How does an antibody grip a surface where oily and charged side chains sit side by side? This mostly helical site on a bacterial HigA family addiction module antidote protein mixes phenylalanines with glutamates and arginines. A binder must cover the hydrophobic parts without leaving polar groups cut off from both water and a partner.

The target sequence is: MMRNQMRPIHPGEILREEFVVPFGMSGNALARALHVPANRINAILNESRNLTADTALRLARFFGTTPEFWMNLQKTYELRLAEVSTGVVIQRSIKPNQPGLASPDRSSSPKRSKKVA

The starting antibody Fv is: VH: QVQLVQSGGGVVQPRRSLRLSCAASGFTFSDYGMHWVRQAPGKGLEWVAVISRKLNFKYYADSVKGRFTVSRDNSKNTLYLQMNSLRAEDTSVYYCARGARGPIDEEEEEPQLDTWGQGTLVTVSS VL: QPVLTQPPSASGSPGQRVTISCSGSSSNDDFSEVNWYQQLPGTAPKLLIYSDNKRASGVPDRFSGSKSGTSASLAISGLQSEDEAVYYCAALGLSPGYQLVFGGGTKLTVL

Here is the predicted structure of the unmutated complex.
Amino acid sequence: MMRNQMRPIHPGEILREEFVVPFGMSGNALARALHVPANRINAILNESRNLTADTALRLARFFGTTPEFWMNLQKTYELRLAEVSTGVVIQRSIKPNQPGLASPDRSSSPKRSKKVA
Amino acid sequence: QVQLVQSGGGVVQPRRSLRLSCAASGFTFSDYGMHWVRQAPGKGLEWVAVISRKLNFKYYADSVKGRFTVSRDNSKNTLYLQMNSLRAEDTSVYYCARGARGPIDEEEEEPQLDTWGQGTLVTVSS
Amino acid sequence: QPVLTQPPSASGSPGQRVTISCSGSSSNDDFSEVNWYQQLPGTAPKLLIYSDNKRASGVPDRFSGSKSGTSASLAISGLQSEDEAVYYCAALGLSPGYQLVFGGGTKLTVL
């Protein structure tokens, strides 16, 4: 995670900055390796397209990660983006059912495990 | 001035271990993937290993997998190669080299292996 | 395992143009964009060309690269005696897992 925990981090940033660029791969070359259209990969790298489960499976196969590594990045991004954009409105307009009990213990980066690498 | 300075080589017996170091200066080390490349005497270049920037994803050539470990300490701007169970065919000059750093725009790829260390000789002999 | 094949040697006279080839071993070998490196005797390799055809900083424009299909070429025009070196192509193999592959090297002699 390259994050400042306050900003949303698109999974395309991680794919680009930890895999594609440091390893000297182009988006077009990666798309060929994954057997998908180039515009799918390039749009993810440009952070204009969500990373889907199908793409996560392909990336996991190619790079030897888990698919959950990629899906958790996408999930965290979507939540953080929604918090930044509509979080104040949601908090202002929706009253908690039981104040103080909705605080989940989610140190959950994915519960598991070193297999992410 | 961008620079990679290597240390840790030498003569070692088979089945023993060595650790190579590569100290970086003149650039933001944690922004770059890093590679090890070796060259046996009189032979061509052979890629050995790569490590990603901050999340430490690592890949190895089949010839060293299970015996060599690449690592980095971004707080010390230093790349390492731990070489265990050394064999005579591991005798080589070992180079560290800097990977690419991505541009903000996606239309240009960045140069890879654009800066190399001076090389460190490892001789494995009985 | 993917392989990049280069001729083991090449030669030319000063002022002439020389081309060094680099190709995958079969049509089923798929590679990323090609880089070219120069290694002068007793020194570390130096990047010349990246992304098939882009010159690295400080590299003279008489060095050029091109790629067509699975075959790449380094061309050196206006050959000079200091160009005598070993030249390597390199690319990423696109099989699962990371594999950076170097060609076997081409020793260029300037006559």

Residues are numbered sequentially along each chain, not by an antibody convention. Every structure and every effect of a substitution here is a computed prediction, not a measurement. Each variant is built on, and compared with, the best design so far, called the current lead.

True or false: glutamate in place of heavy-chain Gly33 changes predicted binding very little. False; it deteriorates sharply, and the starting design remains the lead. This CDR-H1 glycine just grazes the target's Pro22, and with glutamate the complex cannot be modelled with confidence. A charged side chain plausibly finds neither room nor a partner here.

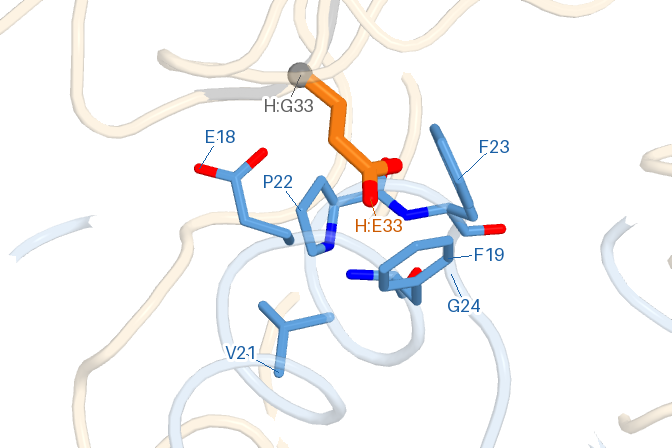
Glutamate in place of heavy-chain Gly33, overlaid on the earlier pose near target Val21, Pro22 and Phe23, with the old residue gray, the new orange and the target blue. The close-ups each come from a single predicted structure, whose polar contacts are dashed; some don't hold up in repeat predictions, and the text doesn't count them.

What does valine in place of heavy-chain Pro103 do to the predicted strength of the complex? It strengthens it, and this variant becomes the lead. The CDR-H3 proline has no consistent contact, whereas valine's backbone hydrogen-bonds to the target's Glu17. Proline lacks a backbone NH, so replacing it may supply a donor or relax the loop. The bond fades in later models, however, and may not explain the gain.

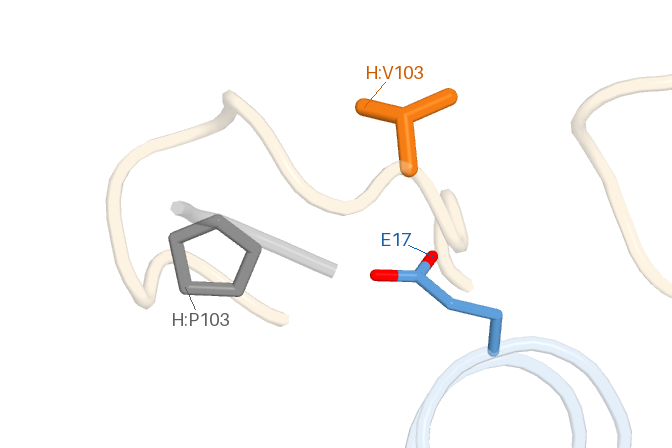
Valine in place of heavy-chain Pro103, beside target Glu17.

Does leucine in place of light-chain Tyr98 give the target a stronger partner? Yes, by prediction, and it joins Val103 in the lead. The CDR-L3 tyrosine rests against the target's Phe23, while leucine also reaches Phe62 and Phe63. A branched hydrocarbon seems to nestle among these rings better than a flat ring carrying a hydroxyl.

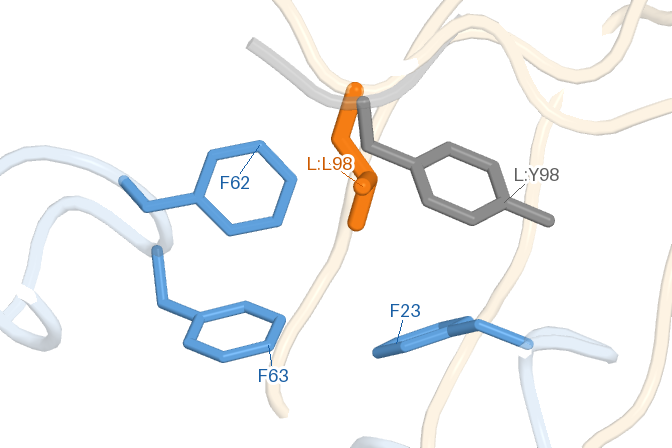
Leucine in place of light-chain Tyr98, with target Phe23, Phe62 and Phe63.

Should the variant with arginine in place of heavy-chain Ser52 bind worse than the current lead? Yes, it is expected to bind far worse. The small CDR-H2 serine lies against the target's Glu18 and hydrogen-bonds to it; arginine yields no reliable pose. Opposite charges attract, but this spot probably cannot hold so long a side chain.

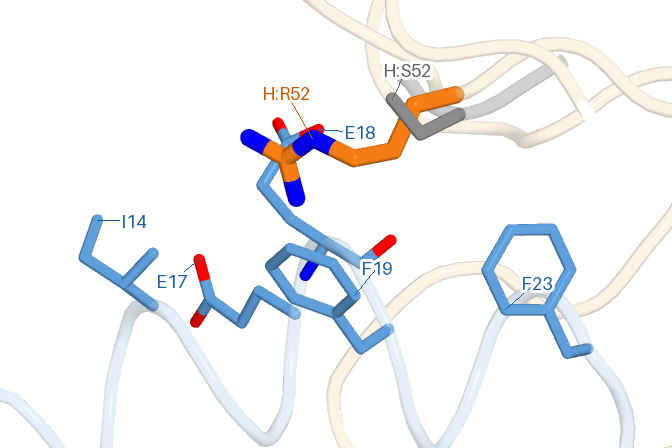
Arginine in place of heavy-chain Ser52, overlaid on the earlier pose near target Glu17, Glu18 and Phe23.

What happens when the binder carries both glutamate in place of heavy-chain Val103 and phenylalanine in place of light-chain Leu92? Predicted binding falls steeply, so neither is kept. Glu103 makes a backbone hydrogen bond to the target's Glu17, which valine only brushes here, but it also brings like charges together. In CDR-L3, Phe92 trades leucine's contact with the target's Met25 for Phe23 and Gly24. This variant alone cannot apportion the blame.

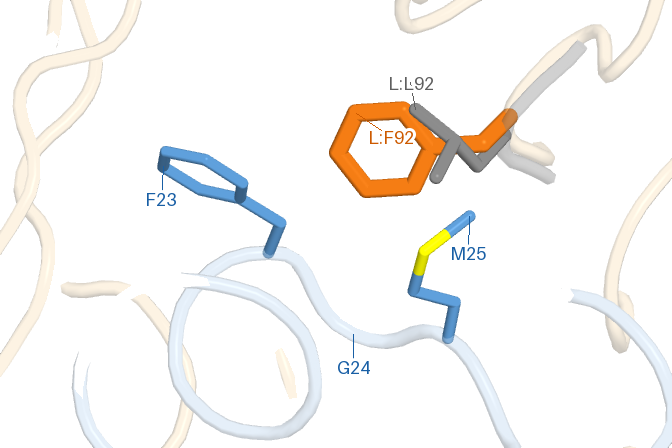
Phenylalanine in place of light-chain Leu92 in the double variant, with target Phe23, Gly24 and Met25.

True or false: phenylalanine in place of light-chain Leu92, on its own, leaves predicted binding much as it is. False; it deteriorates, though less than with the pair. The ring again leaves the target's Met25 for Phe23 and Gly24, suggesting that leucine fits the methionine better. The pair's extra loss points to heavy-chain Glu103, perhaps through charge repulsion.

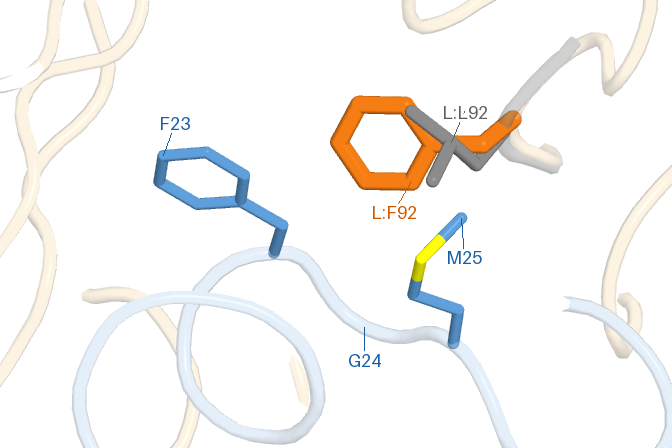
Phenylalanine in place of light-chain Leu92 alone, with target Phe23, Gly24 and Met25.

What do leucine in place of heavy-chain Val50 and glutamine in place of heavy-chain Phe57 do to the modelled complex? They weaken it greatly. Within CDR-H2, Leu50 keeps valine's contact with the target's Phe23 and adds Pro22, while Gln57 keeps Phe19 but loses Thr65 and Phe69. Heavy-chain Tyr59 also loses its hydrogen bond to the backbone of target Phe63. Removing an aromatic ring from a hydrophobic patch is a plausible cause, but neither substitution is tested alone.

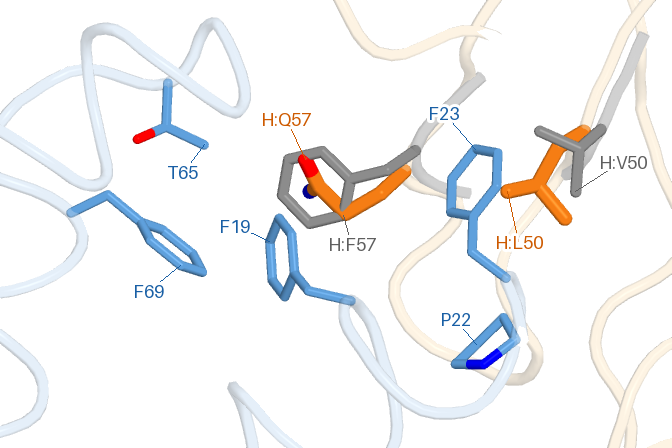
Leucine and glutamine in place of heavy-chain Val50 and Phe57, with target Phe19, Pro22, Phe23, Thr65 and Phe69.

Does phenylalanine in place of heavy-chain Gly102 make a stronger partner? No, the prediction is a weaker one. The CDR-H3 glycine skims the target's Glu17, Val21 and Pro22, whereas the ring settles against Arg16 and Val21. Elsewhere, heavy-chain Arg53 loses a salt bridge with target Glu18, and light-chain Leu94 leaves target Ala33. The loop may need glycine's small size or flexibility more than added contact.

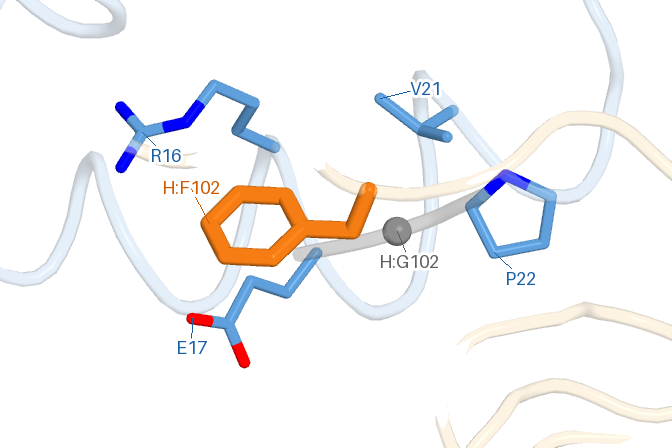
Phenylalanine in place of heavy-chain Gly102, with target Arg16, Glu17, Val21 and Pro22.

Should the variant with serine in place of heavy-chain Leu113 and tryptophan in place of light-chain Phe31 bind worse? No, it is predicted to bind far better, and both substitutions enter the lead. Neither leucine nor serine at 113 in CDR-H3 touches the target consistently, and Trp31 in CDR-L1 keeps the same backbone hydrogen bond to the target's Arg32.

The gains appear around the target's Val21: heavy-chain Arg101 and Ile104 now lie against it and Gly102 bonds to it backbone to backbone, while Ala100 gives up its contact. CDR-H3 seems to have resettled, though this variant cannot show which substitution is responsible.

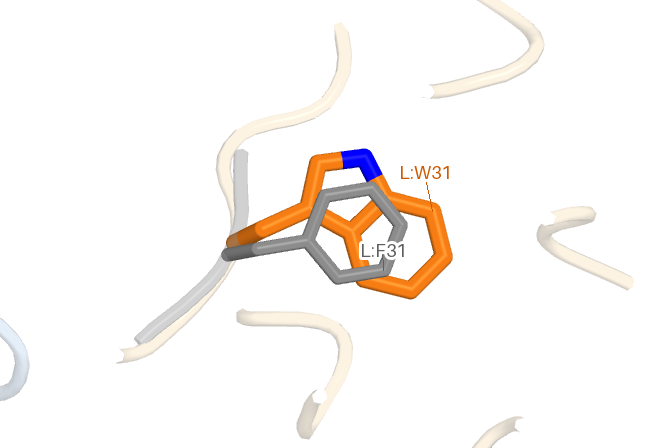
Serine in place of heavy-chain Leu113 accompanies the change shown, tryptophan in place of light-chain Phe31, with no target residue near enough to draw.

What happens to binding with valine in place of heavy-chain Ala100? It is predicted to stay level, so the lead keeps alanine. This CDR-H3 residue grazes the target's Val21 and Gly24, and valine adds only glancing contact with Pro22 and Phe23. The extra bulk apparently fits without burying much.

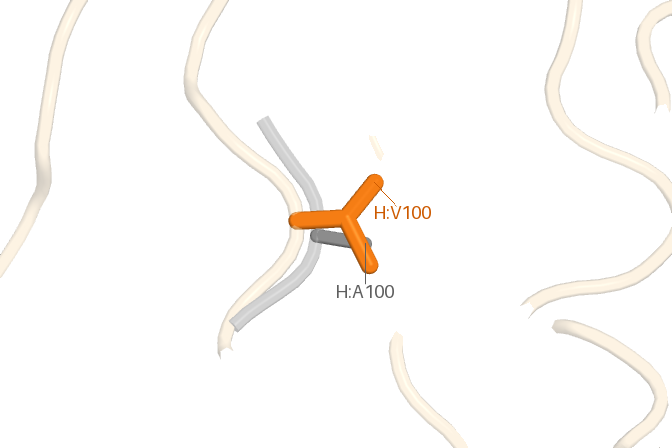
Valine in place of heavy-chain Ala100, with no target residue near enough to draw.

True or false: arginine in place of heavy-chain Lys54 changes predicted binding very little. True, and lysine stays. Both residues hydrogen-bond to the target's Glu18 through the CDR-H2 backbone, which probably makes the choice between these basic side chains unimportant.

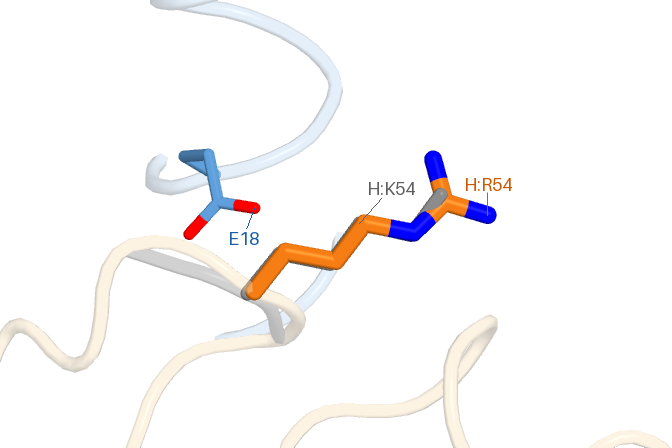
Arginine in place of heavy-chain Lys54, beside target Glu18.

What does valine in place of light-chain Glu33 do to the complex? It weakens it in the prediction. The CDR-L1 glutamate hydrogen-bonds to the target's Ser26, while valine merely brushes Ser26 and Gly24. A short hydrocarbon cannot accept that bond, which likely accounts for the loss.

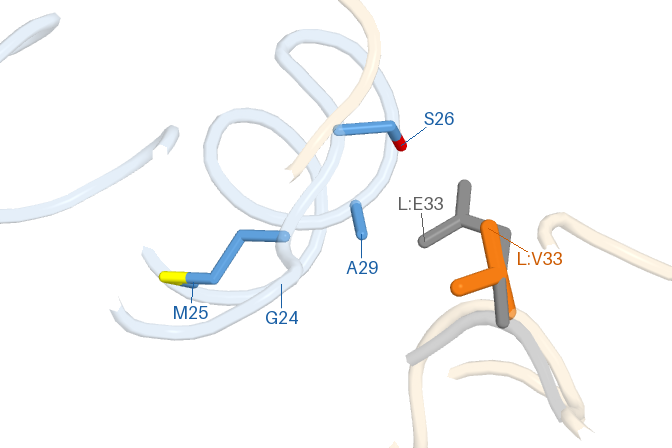
Valine in place of light-chain Glu33, with target Gly24, Met25, Ser26 and Ala29.

Does threonine in place of heavy-chain Leu55 offer the target a stronger partner? No, a far weaker one is predicted. The CDR-H2 leucine lies along the target's Glu18 and bonds to it through the backbone; threonine holds neither contact. New polar contacts form elsewhere, but heavy-chain Ser52, Arg53 and Ile104 slip from target Phe23, Pro22 and Val21, respectively. Leucine's shape may help seat the whole loop.

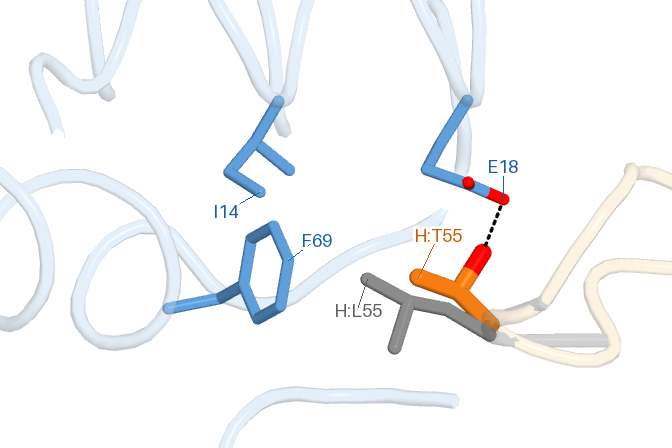
Threonine in place of heavy-chain Leu55, with target Ile14, Glu18 and Phe69.

Should the variant with phenylalanine back in place of light-chain Trp31 bind worse? No, it is expected to bind about the same, and the lead keeps tryptophan. The backbone hydrogen bond to the target's Arg32 persists with either ring. The earlier large gain therefore probably comes from heavy-chain Ser113, acting indirectly on the shape of CDR-H3.

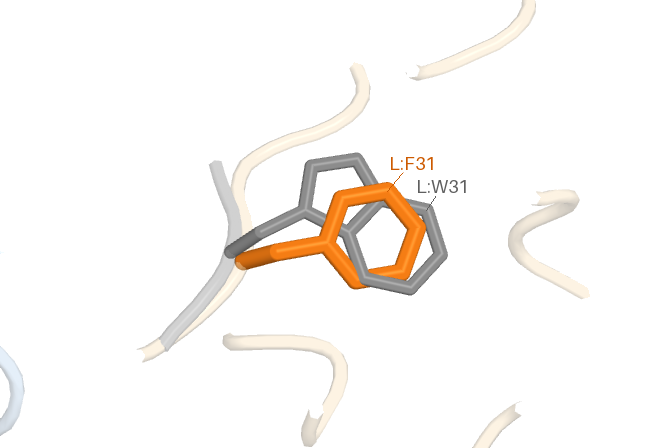
Phenylalanine in place of light-chain Trp31, with no target residue near enough to draw.

What happens when the binder carries histidine in place of heavy-chain Leu55? Predicted binding deteriorates sharply. Histidine scarcely reaches the target's Glu18, and the binder shifts position, with heavy-chain Arg53 losing its close fit against Glu17 and its backbone bond to Glu18. As with threonine, a more polar side chain of different shape seems unable to hold CDR-H2 in place.

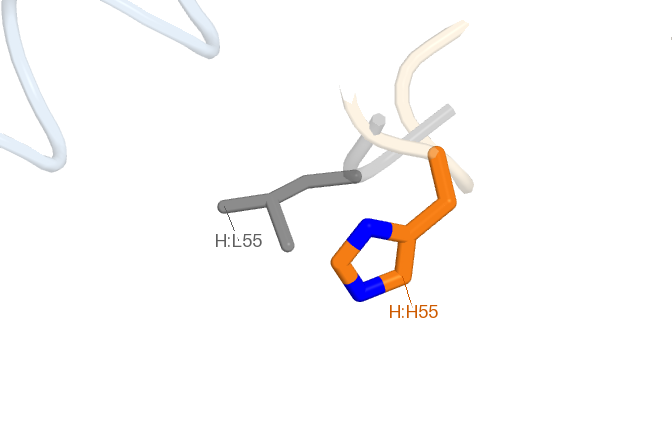
Histidine in place of heavy-chain Leu55, with no target residue near enough to draw.

The best design overall carries heavy-chain Val103 and Ser113 with light-chain Leu98 and Trp31. It is predicted to bind far better than the start, and its interface is modelled with confidence.

Its sequence is: VH: QVQLVQSGGGVVQPRRSLRLSCAASGFTFSDYGMHWVRQAPGKGLEWVAVISRKLNFKYYADSVKGRFTVSRDNSKNTLYLQMNSLRAEDTSVYYCARGARGVIDEEEEEPQSDTWGQGTLVTVSS VL: QPVLTQPPSASGSPGQRVTISCSGSSSNDDWSEVNWYQQLPGTAPKLLIYSDNKRASGVPDRFSGSKSGTSASLAISGLQSEDEAVYYCAALGLSPGLQLVFGGGTKLTVL

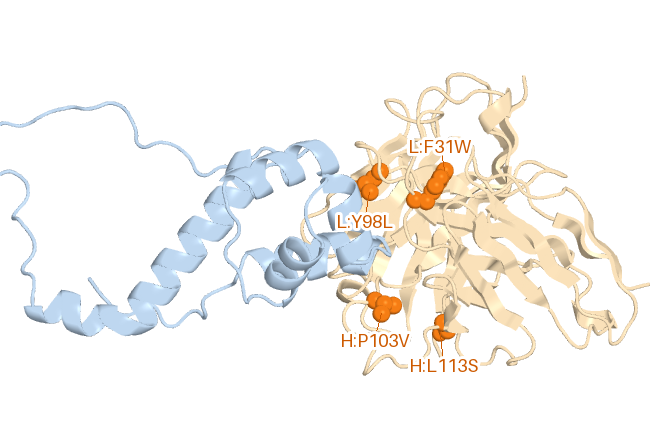
The final complex, with the target pale blue, the binder pale orange and the substituted side chains as orange spheres.

What, then, does this target want? The predictions favor hydrophobic cover for its phenylalanines: light-chain Leu98 among Phe23, Phe62 and Phe63, with heavy-chain Val50, Phe57 and Tyr59 completing the patch and light-chain Leu92 on Met25. At the target's Glu17 and Glu18, they favor a closely seated CDR-H2, with a small serine at 52, arginine at 53 for a salt bridge and leucine at 55. Light-chain Glu33 supplies a hydrogen-bond partner for the target's Ser26, and light-chain Asp30 pairs with its Arg32. In CDR-H3, they favor Gly102, Val103 and probably Ser113, with the loop lying against the target's Val21.

Conservative swaps look tolerable at heavy-chain 54 and 100 and light-chain 31. The predictions argue against glutamate at heavy-chain 33 and probably 103, bulk at heavy-chain 52 and 102 or light-chain 92, polar replacements for heavy-chain Leu55, and a nonpolar one for light-chain Glu33.